Substitutions in a minibinder against a carrier domain-containing protein

The target is a carrier domain-containing protein, and the sequence used here may represent a single domain of it. The binding site is a largely helical, acid-rich surface with adjoining loops, faced by helices 1 and 3 of a 94-residue minibinder.

Target sequence: MTPQQARELIEHALAQVAPDADLATLPPDADLRDILELDSLDFLSFVEALSDASGYRIEEDDYPAFSTVAGGAGFLAAHTGTS

Starting binder sequence: HLRRFSERPADPEELARFEAALVDEAIESYREADALEPLARRDPAEARRRVDELQARYERRVDELYDAIPEATEGQERLYEKARRIGPFIRRRL

Here is the predicted structure of the unmutated complex.
Amino acid sequence: MTPQQARELIEHALAQVAPDADLATLPPDADLRDILELDSLDFLSFVEALSDASGYRIEEDDYPAFSTVAGGAGFLAAHTGTS
Amino acid sequence: HLRRFSERPADPEELARFEAALVDEAIESYREADALEPLARRDPAEARRRVDELQARYERRVDELYDAIPEATEGQERLYEKARRIGPFIRRRL
Repeated sequence: MTPQQARELIEHALAQVAPDADLATLPPDADLRDILELDSLDFLSFVEALSDASGYRIEEDDYPAFSTVAGGAGFLAAHTGTS
Repeated sequence: HLRRFSERPADPEELARFEAALVDEAIESYREADALEPLARRDPAEARRRVDELQARYERRVDELYDAIPEATEGQERLYEKARRIGPFIRRRL
């Protein structure tokens, strides 16, 4: 998938755990857990929703990549962009 | 009069321990569900049965962790509710 498609999926998944947040204004390098005040269960729900939407199974070893919008978008573009 | 114990100041270490325990249960269940992938290719009906059992076991363990808290705070109640909503993702790993 494209980086723009990846970012849209990430924002959609974040809306499920942070519905009141202004996701369009998230700095791409900001730590998502800090800026959105996500606990560890919020983070798990986010990556699982994102796994469903992307078709890529995000595993525990992959979680650090999803600390930021930019990191997560880069990860998904690299691992789902070959089709 | 209002029940005050549910609004008492949270012990940060107690809250963090509960959060970590819930995360550990979810991660353990994901690992076990993923380990069923070879079985899912050979016997999909049995793999589905086993992953349903994993989800049910996860939900029981989450309930047991929460039930062990004598006077749950609002923070602990919220973590419990979030952990319950994670259950269906276990089944979806297959």

At one end of the site, the target's loop residue D39 leads into a helix bearing S40, L41, D42, L44, S45, E48, A49, S51 and D52. The loop residues R57, I58 and E59 and the helical residues E60 and Y63 complete the surface. All structures and effects on binding described here come from computational prediction, not from measurement. Each step is compared with the parent, meaning the best design so far, and substitutions are always in the binder.

Step 1. E19→Q ranks worse than the starting design. In the parent, E19 on helix 1 lies against the target's S40 and hydrogen bonds to both its side chain and its backbone, despite the like charge of the target's D39 nearby. Glutamine removes that repulsion and still touches S40, but the hydrogen bonds disappear. A carboxylate is a strong acceptor, well suited to the start of a helix, and its bonds appear to be worth more than relief from D39.

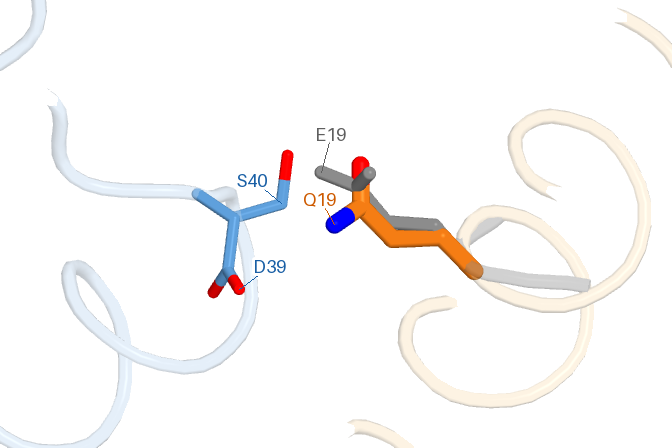
E19→Q beside target D39 and S40, with the old side chain in gray, the new one in orange and target residues in blue. Dashes in these pictures mark polar contacts in a single prediction; some don't hold up in repeat predictions, and the text doesn't count them.

Step 2. For R93→Q, near the end of helix 3, the predicted effect is negative. The arginine forms a salt bridge with the target's E48 and rests against the similarly charged target R57. Glutamine hydrogen bonds to both but cannot supply an ion pair, which probably explains part of the decline. Contacts also shift along helix 1, where the binder's E37 loses its salt bridge to R57, so the cause may not be wholly local.

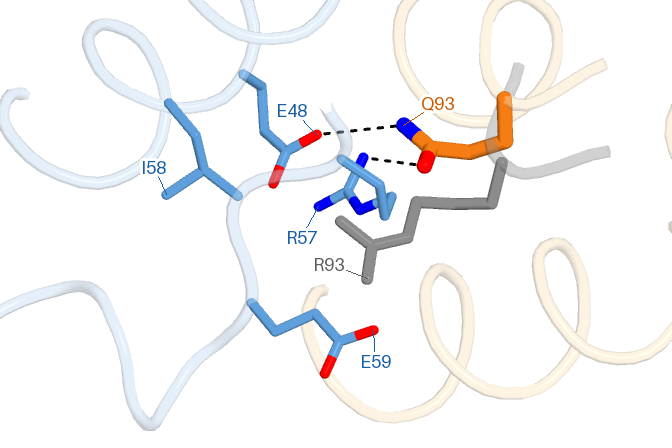
R93→Q with target E48, R57, I58 and E59.

Step 3. L22→V leaves the ranking about the same, and the parent is kept. Both side chains reach from helix 1 to the target's L41. With valine, the neighboring binder residue V23 loses touch with the target's L41 and L44, while the binder's Y30 gains contact with L44. The position seems to tolerate a smaller aliphatic residue, with some rearrangement around it.

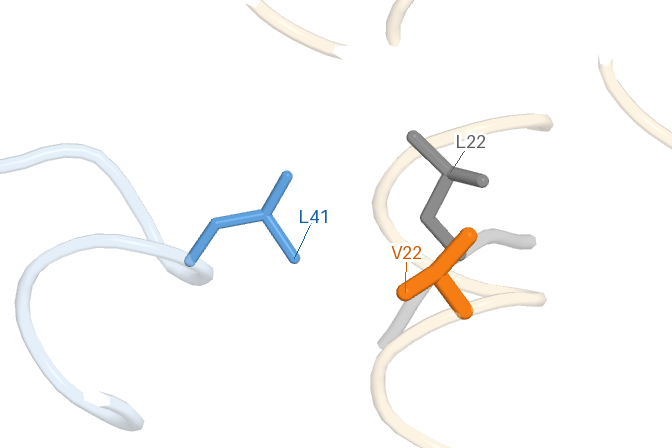
L22→V next to target L41.

Step 4. E19→R ranks far worse. Arginine still lies against the target's S40, but it makes none of the glutamate's hydrogen bonds and gains no salt bridge with the target's D39. A positive charge might seem suited to this acidic neighborhood, yet the immediate need appears to be an acceptor for S40. The long, hydrogen-donating arginine side chain cannot fill that role.

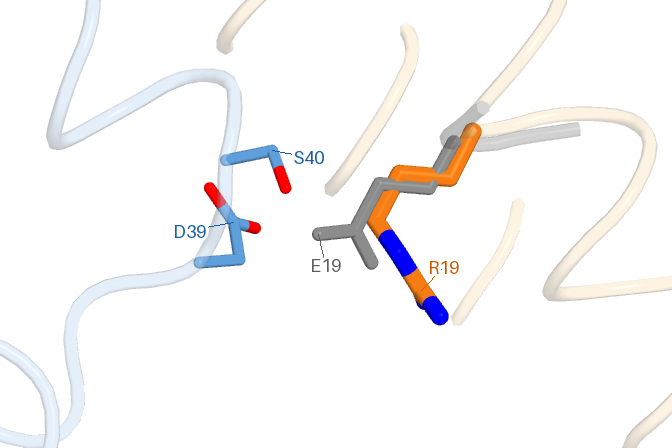
E19→R with target D39 and S40.

Step 5. The predicted effect of D34→Y, on helix 1, is negative. The aspartate forms a salt bridge with the target's R57 while sitting near the like charge of the target's E59. Tyrosine keeps contact with R57 but has neither charge interaction, and the binder's R93 no longer rests against R57. The lost ion pair or a disturbance from the bulky ring could be responsible, and this step alone does not separate them.

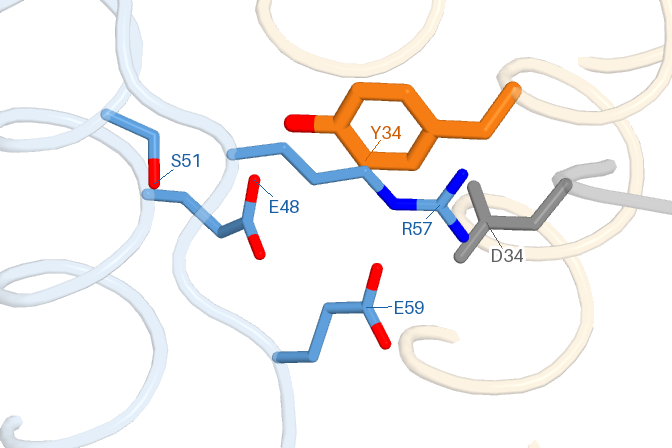
D34→Y among target E48, S51, R57 and E59.

Step 6. E19→D ranks worse. Aspartate retains the negative charge near the target's D39, the contact with the target's S40 and the hydrogen bond to the S40 backbone. It loses the bond to the serine side chain. Charge alone is therefore not enough, and the extra methylene of glutamate probably lets the carboxylate reach both parts of the serine.

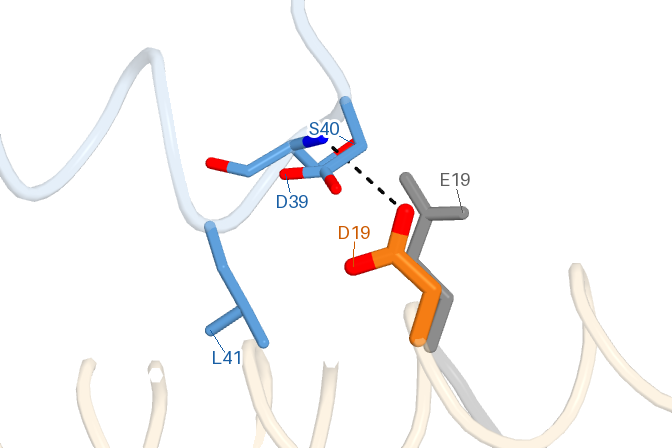
E19→D near target D39, S40 and L41.

Step 7. K82→Y has a large negative predicted effect. In the parent, this helix 3 lysine forms salt bridges with the target's D39 and D42 and lies along the target's L41 and D42. The variant yields no reliable model of the complex, so the contacts of tyrosine cannot be described. A reasonable inference is that the lysine anchors this end of the interface, offering an amine to the acids and a flexible hydrocarbon stem to the leucine.

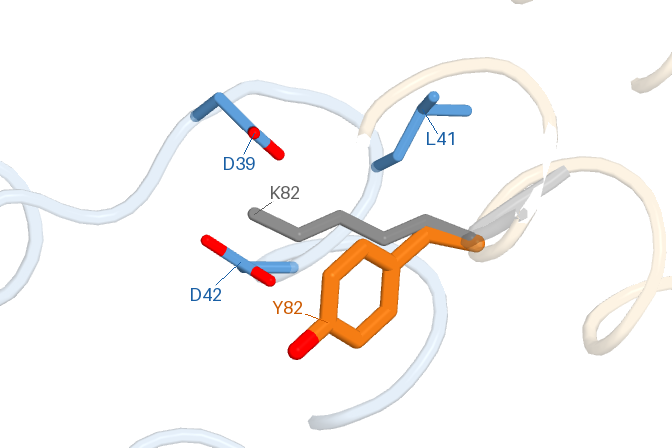
K82→Y, with the variant laid onto the earlier design's pose, beside target D39, L41 and D42.

Step 8. E37→R makes no appreciable difference to the ranking and is not carried forward. The helix 1 glutamate forms a salt bridge with the target's R57, whereas the new arginine rests against R57 and brings a like charge close to it. That a charge reversal is tolerated suggests the salt bridge contributes little, or that the new side-chain contact compensates for it.

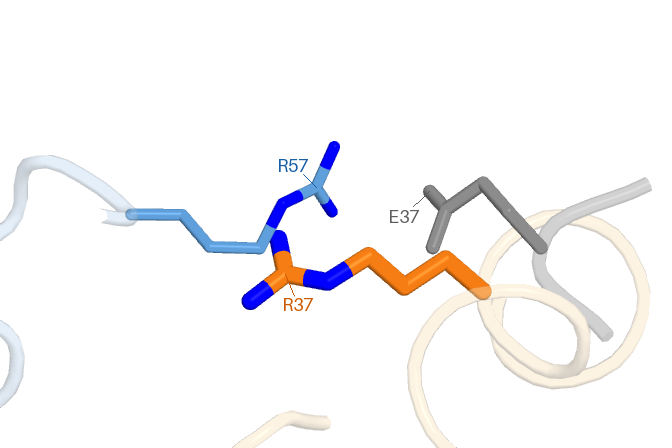
E37→R opposite target R57.

Step 9. With I86→F on helix 3, the design ranks worse. Isoleucine fits against the target's hydrophobic L41 and L44. Phenylalanine keeps L44, gives up L41 and extends toward the target's polar S45 and E48. Elsewhere, the binder's Y30 gains a hydrogen bond to E48, and its E37 loses the salt bridge to the target's R57. The ring is probably a poorer fit to the leucine patch than the compact, branched side chain.

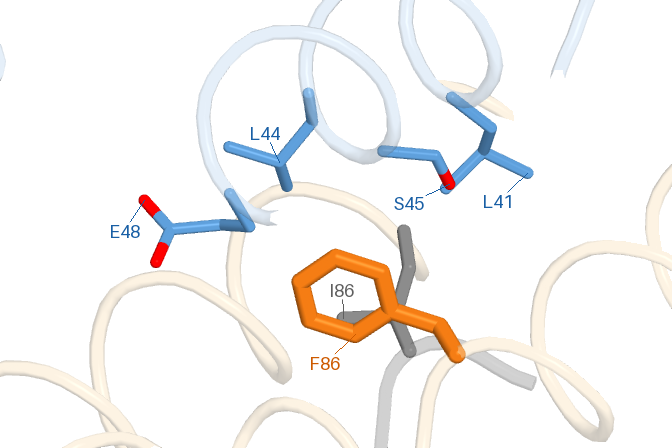
I86→F with target L41, L44, S45 and E48.

Step 10. Y30→L ranks better and becomes the parent. Tyrosine and leucine both lie against the target's E48 from the middle of helix 1. No new contact appears, and the binder's V23 and I27 lose touch with the target's L44 and Y63, respectively. The contacts thus do not explain the gain. Leucine may sit more easily against the hydrocarbon part of E48, or its strong helical preference may help the binder.

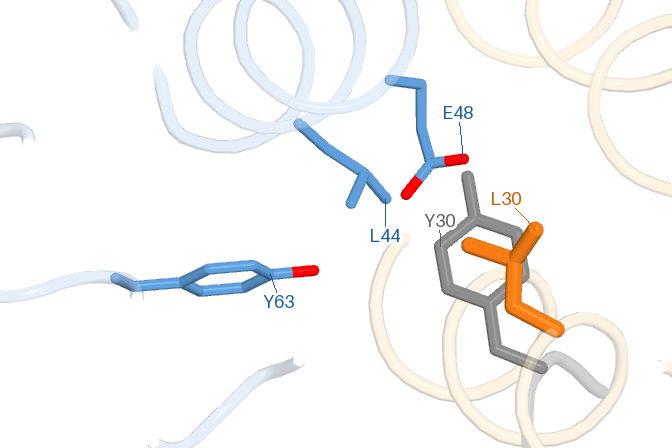
Y30→L with target L44, E48 and Y63.

Step 11. The predicted effect of D34→Q is neutral, so the parent retains aspartate. Glutamine only grazes the target's R57, giving up the salt bridge there along with the repulsion from the target's E59. These changes may roughly cancel. Although the parent now differs, the result suggests that the decline with tyrosine in step 5 owes more to the ring than to the missing charge.

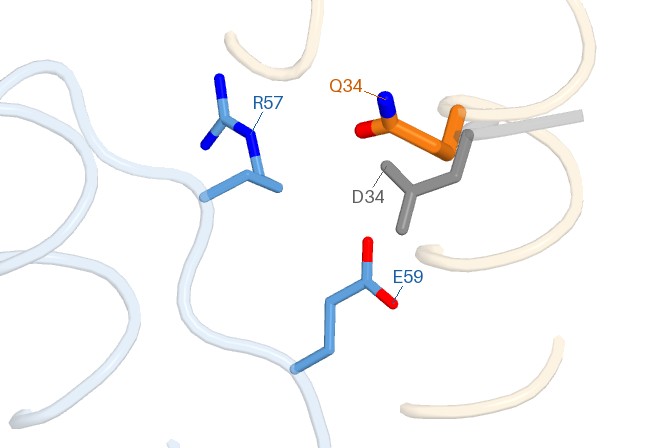
D34→Q near target R57 and E59.

Step 12. T73→D ranks about level with the parent and is set aside. The position lies in a binder loop, and neither threonine nor aspartate makes lasting contact with the target. An added negative charge this far from the acidic site appears to matter little.

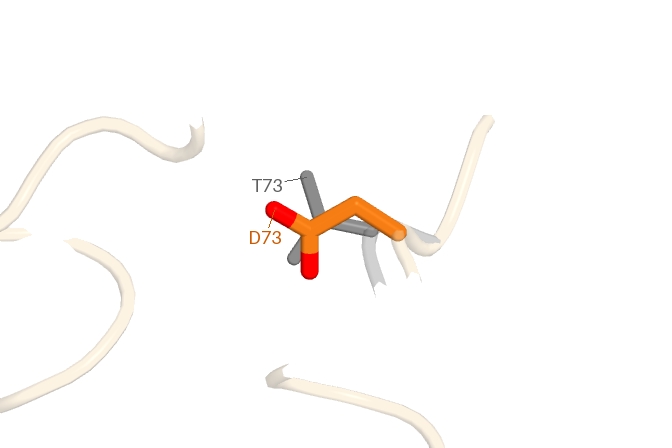
T73→D, with no target residue close enough to be drawn.

Step 13. E19→D, now made in the parent carrying L30, again ranks worse. Here the aspartate only brushes the target's S40 and L41, and even the backbone hydrogen bond seen in step 6 is absent. The binder's D34 also loses its close fit against the target's R57. The same outcome in a different background strengthens the inference that position 19 needs the reach of glutamate as well as its carboxylate.

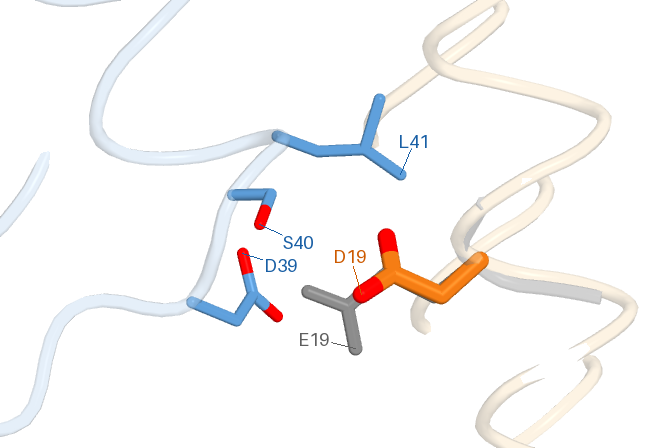
E19→D in the L30 background, with target D39, S40 and L41.

Step 14. For E37→L the predicted effect is positive, and the new parent carries both L30 and L37. Leucine replaces the salt bridge to the target's R57 with a nonpolar contact against that residue. The binder's D34 loses its own salt bridge and contact with R57, yet the design still improves. Exposed ion pairs often contribute little, and arginine has a hydrocarbon stem that leucine can cover. Leucine may gain from this contact without the repulsion that accompanies arginine in step 8.

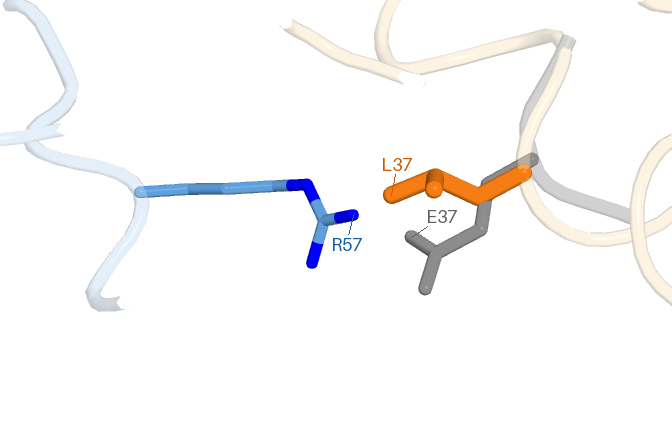
E37→L beside target R57.

Step 15. S6→A produces essentially no change in rank, and serine is kept. The residue sits in a loop near the binder's N-terminus and has no persistent target contact in either form. Removing its hydroxyl thus leaves the modelled interface as it is.

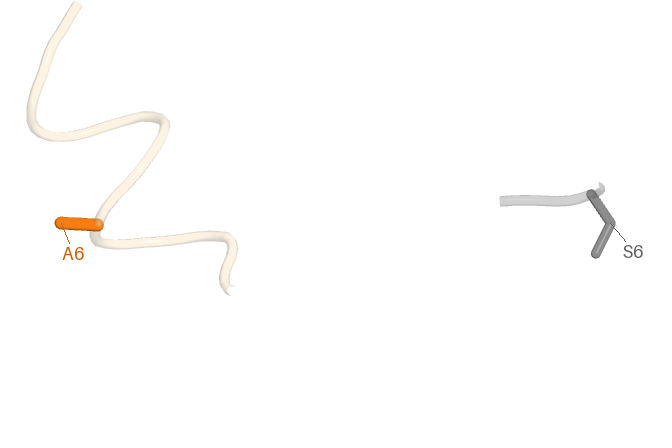
S6→A, with the old binder laid onto the new pose and no target residue close enough to be drawn.

Step 16. E28→R also ranks about the same and is not adopted. Although it lies on helix 1, position 28 does not steadily engage the target with either charge. The binder's D34 regains its salt bridge with the target's R57 without a clear benefit, consistent with that ion pair being dispensable.

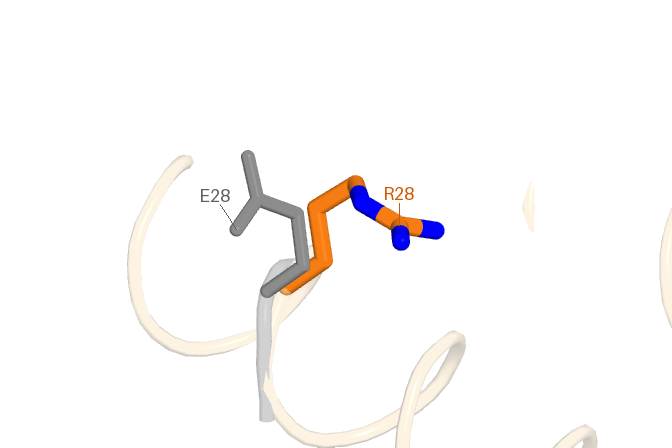
E28→R, with no target residue near enough to be drawn.

Step 17. F89→P ranks worse. Phenylalanine on helix 3 lies across the target's E48 and A49, whereas proline reaches only E48. Proline also lacks a backbone amide hydrogen and tends to distort helices. Either the smaller contact surface or strain just ahead of the binder's R92 and R93 could account for the decline.

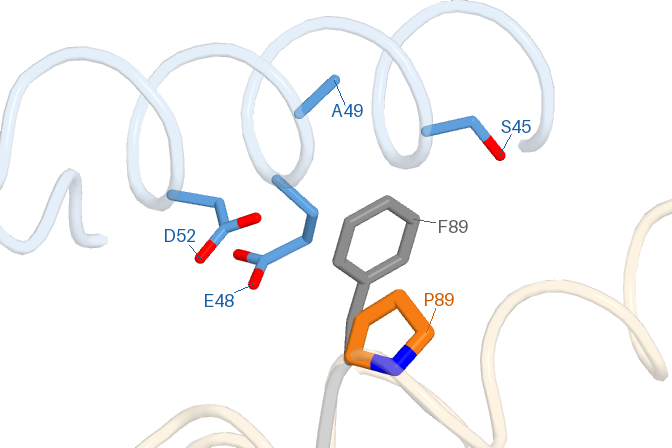
F89→P facing target S45, E48, A49 and D52.

Step 18. F89→T has a neutral predicted effect, and phenylalanine stays in the parent. Like proline, threonine touches the target's E48 and loses the target's A49. Because the same loss is tolerated here, the aromatic ring and its A49 contact seem inessential. The result of step 17 more likely reflects the effect of proline on the helix backbone.

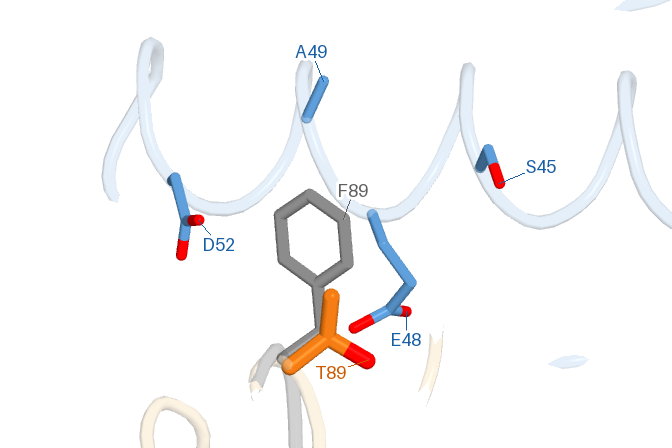
F89→T facing target S45, E48, A49 and D52.

Step 19. The predicted effect of L30→E is negative. Glutamate keeps the contact that leucine makes with the target's E48, but places a negative charge right beside that acid. The binder's R92 gains closer contact with the target's D52, which does not make up the difference. Repulsion is the likely cause, perhaps together with the cost of partly burying a carboxylate.

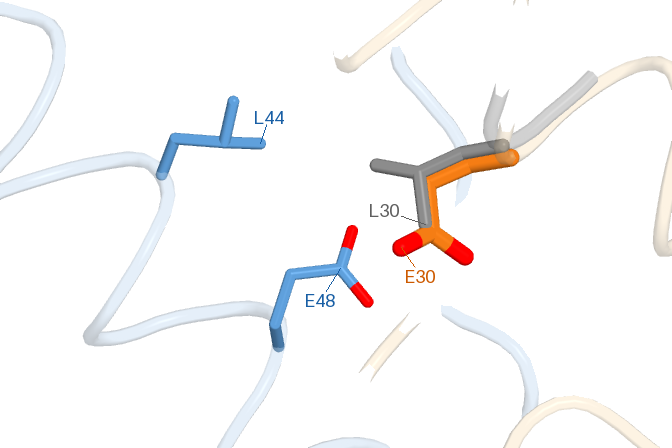
L30→E with target L44 and E48.

The best design overall is the parent established in step 14, which differs from the start by Y30→L and E37→L. It ranks far better than the starting design, and its interface is predicted with confidence.

Final binder sequence: HLRRFSERPADPEELARFEAALVDEAIESLREADALLPLARRDPAEARRRVDELQARYERRVDELYDAIPEATEGQERLYEKARRIGPFIRRRL

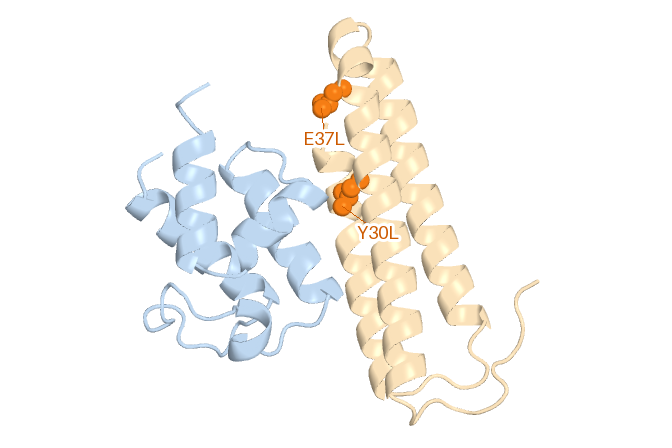
The whole final complex, with the target in pale blue, the binder in pale orange and the side chains that differ from the start as orange spheres.

Against this target, the predictions favor precise polar contacts around a small hydrophobic patch. At one end, binder position 19 is best served by glutamate, which hydrogen bonds to the target's S40, and position 82 by lysine, which pairs with the target's D39 and D42. Beside them, the binder's L22, V23, L79 and A83 surround the target's L41, and I86 meets the target's L44. Compact aliphatic residues suit this patch, with valine tolerated at position 22.

Farther along, the predictions favor leucine at binder position 30 against the target's E48, leucine at 37 against the target's R57, and arginine at 93 to pair with E48. In the final model, R93 also hydrogen bonds with the target loop at R57 and I58. The binder's R31 and R92 form salt bridges with the target's E60 and D52, although no substitution tests their contribution. Position 34 accepts glutamine and position 89 accepts threonine, while the changes tried at 6, 28 and 73 have little effect.

The predictions disfavor shortening, neutralizing or reversing the acid at position 19, removing the positive charge at 93, and above all placing arginine at 19 or tyrosine at 82. They also argue against aromatic rings at 34 and 86, an acid at 30 and proline at 89. Salt bridges to the target's R57 appear expendable, and a nonpolar contact with that residue is the better predicted choice.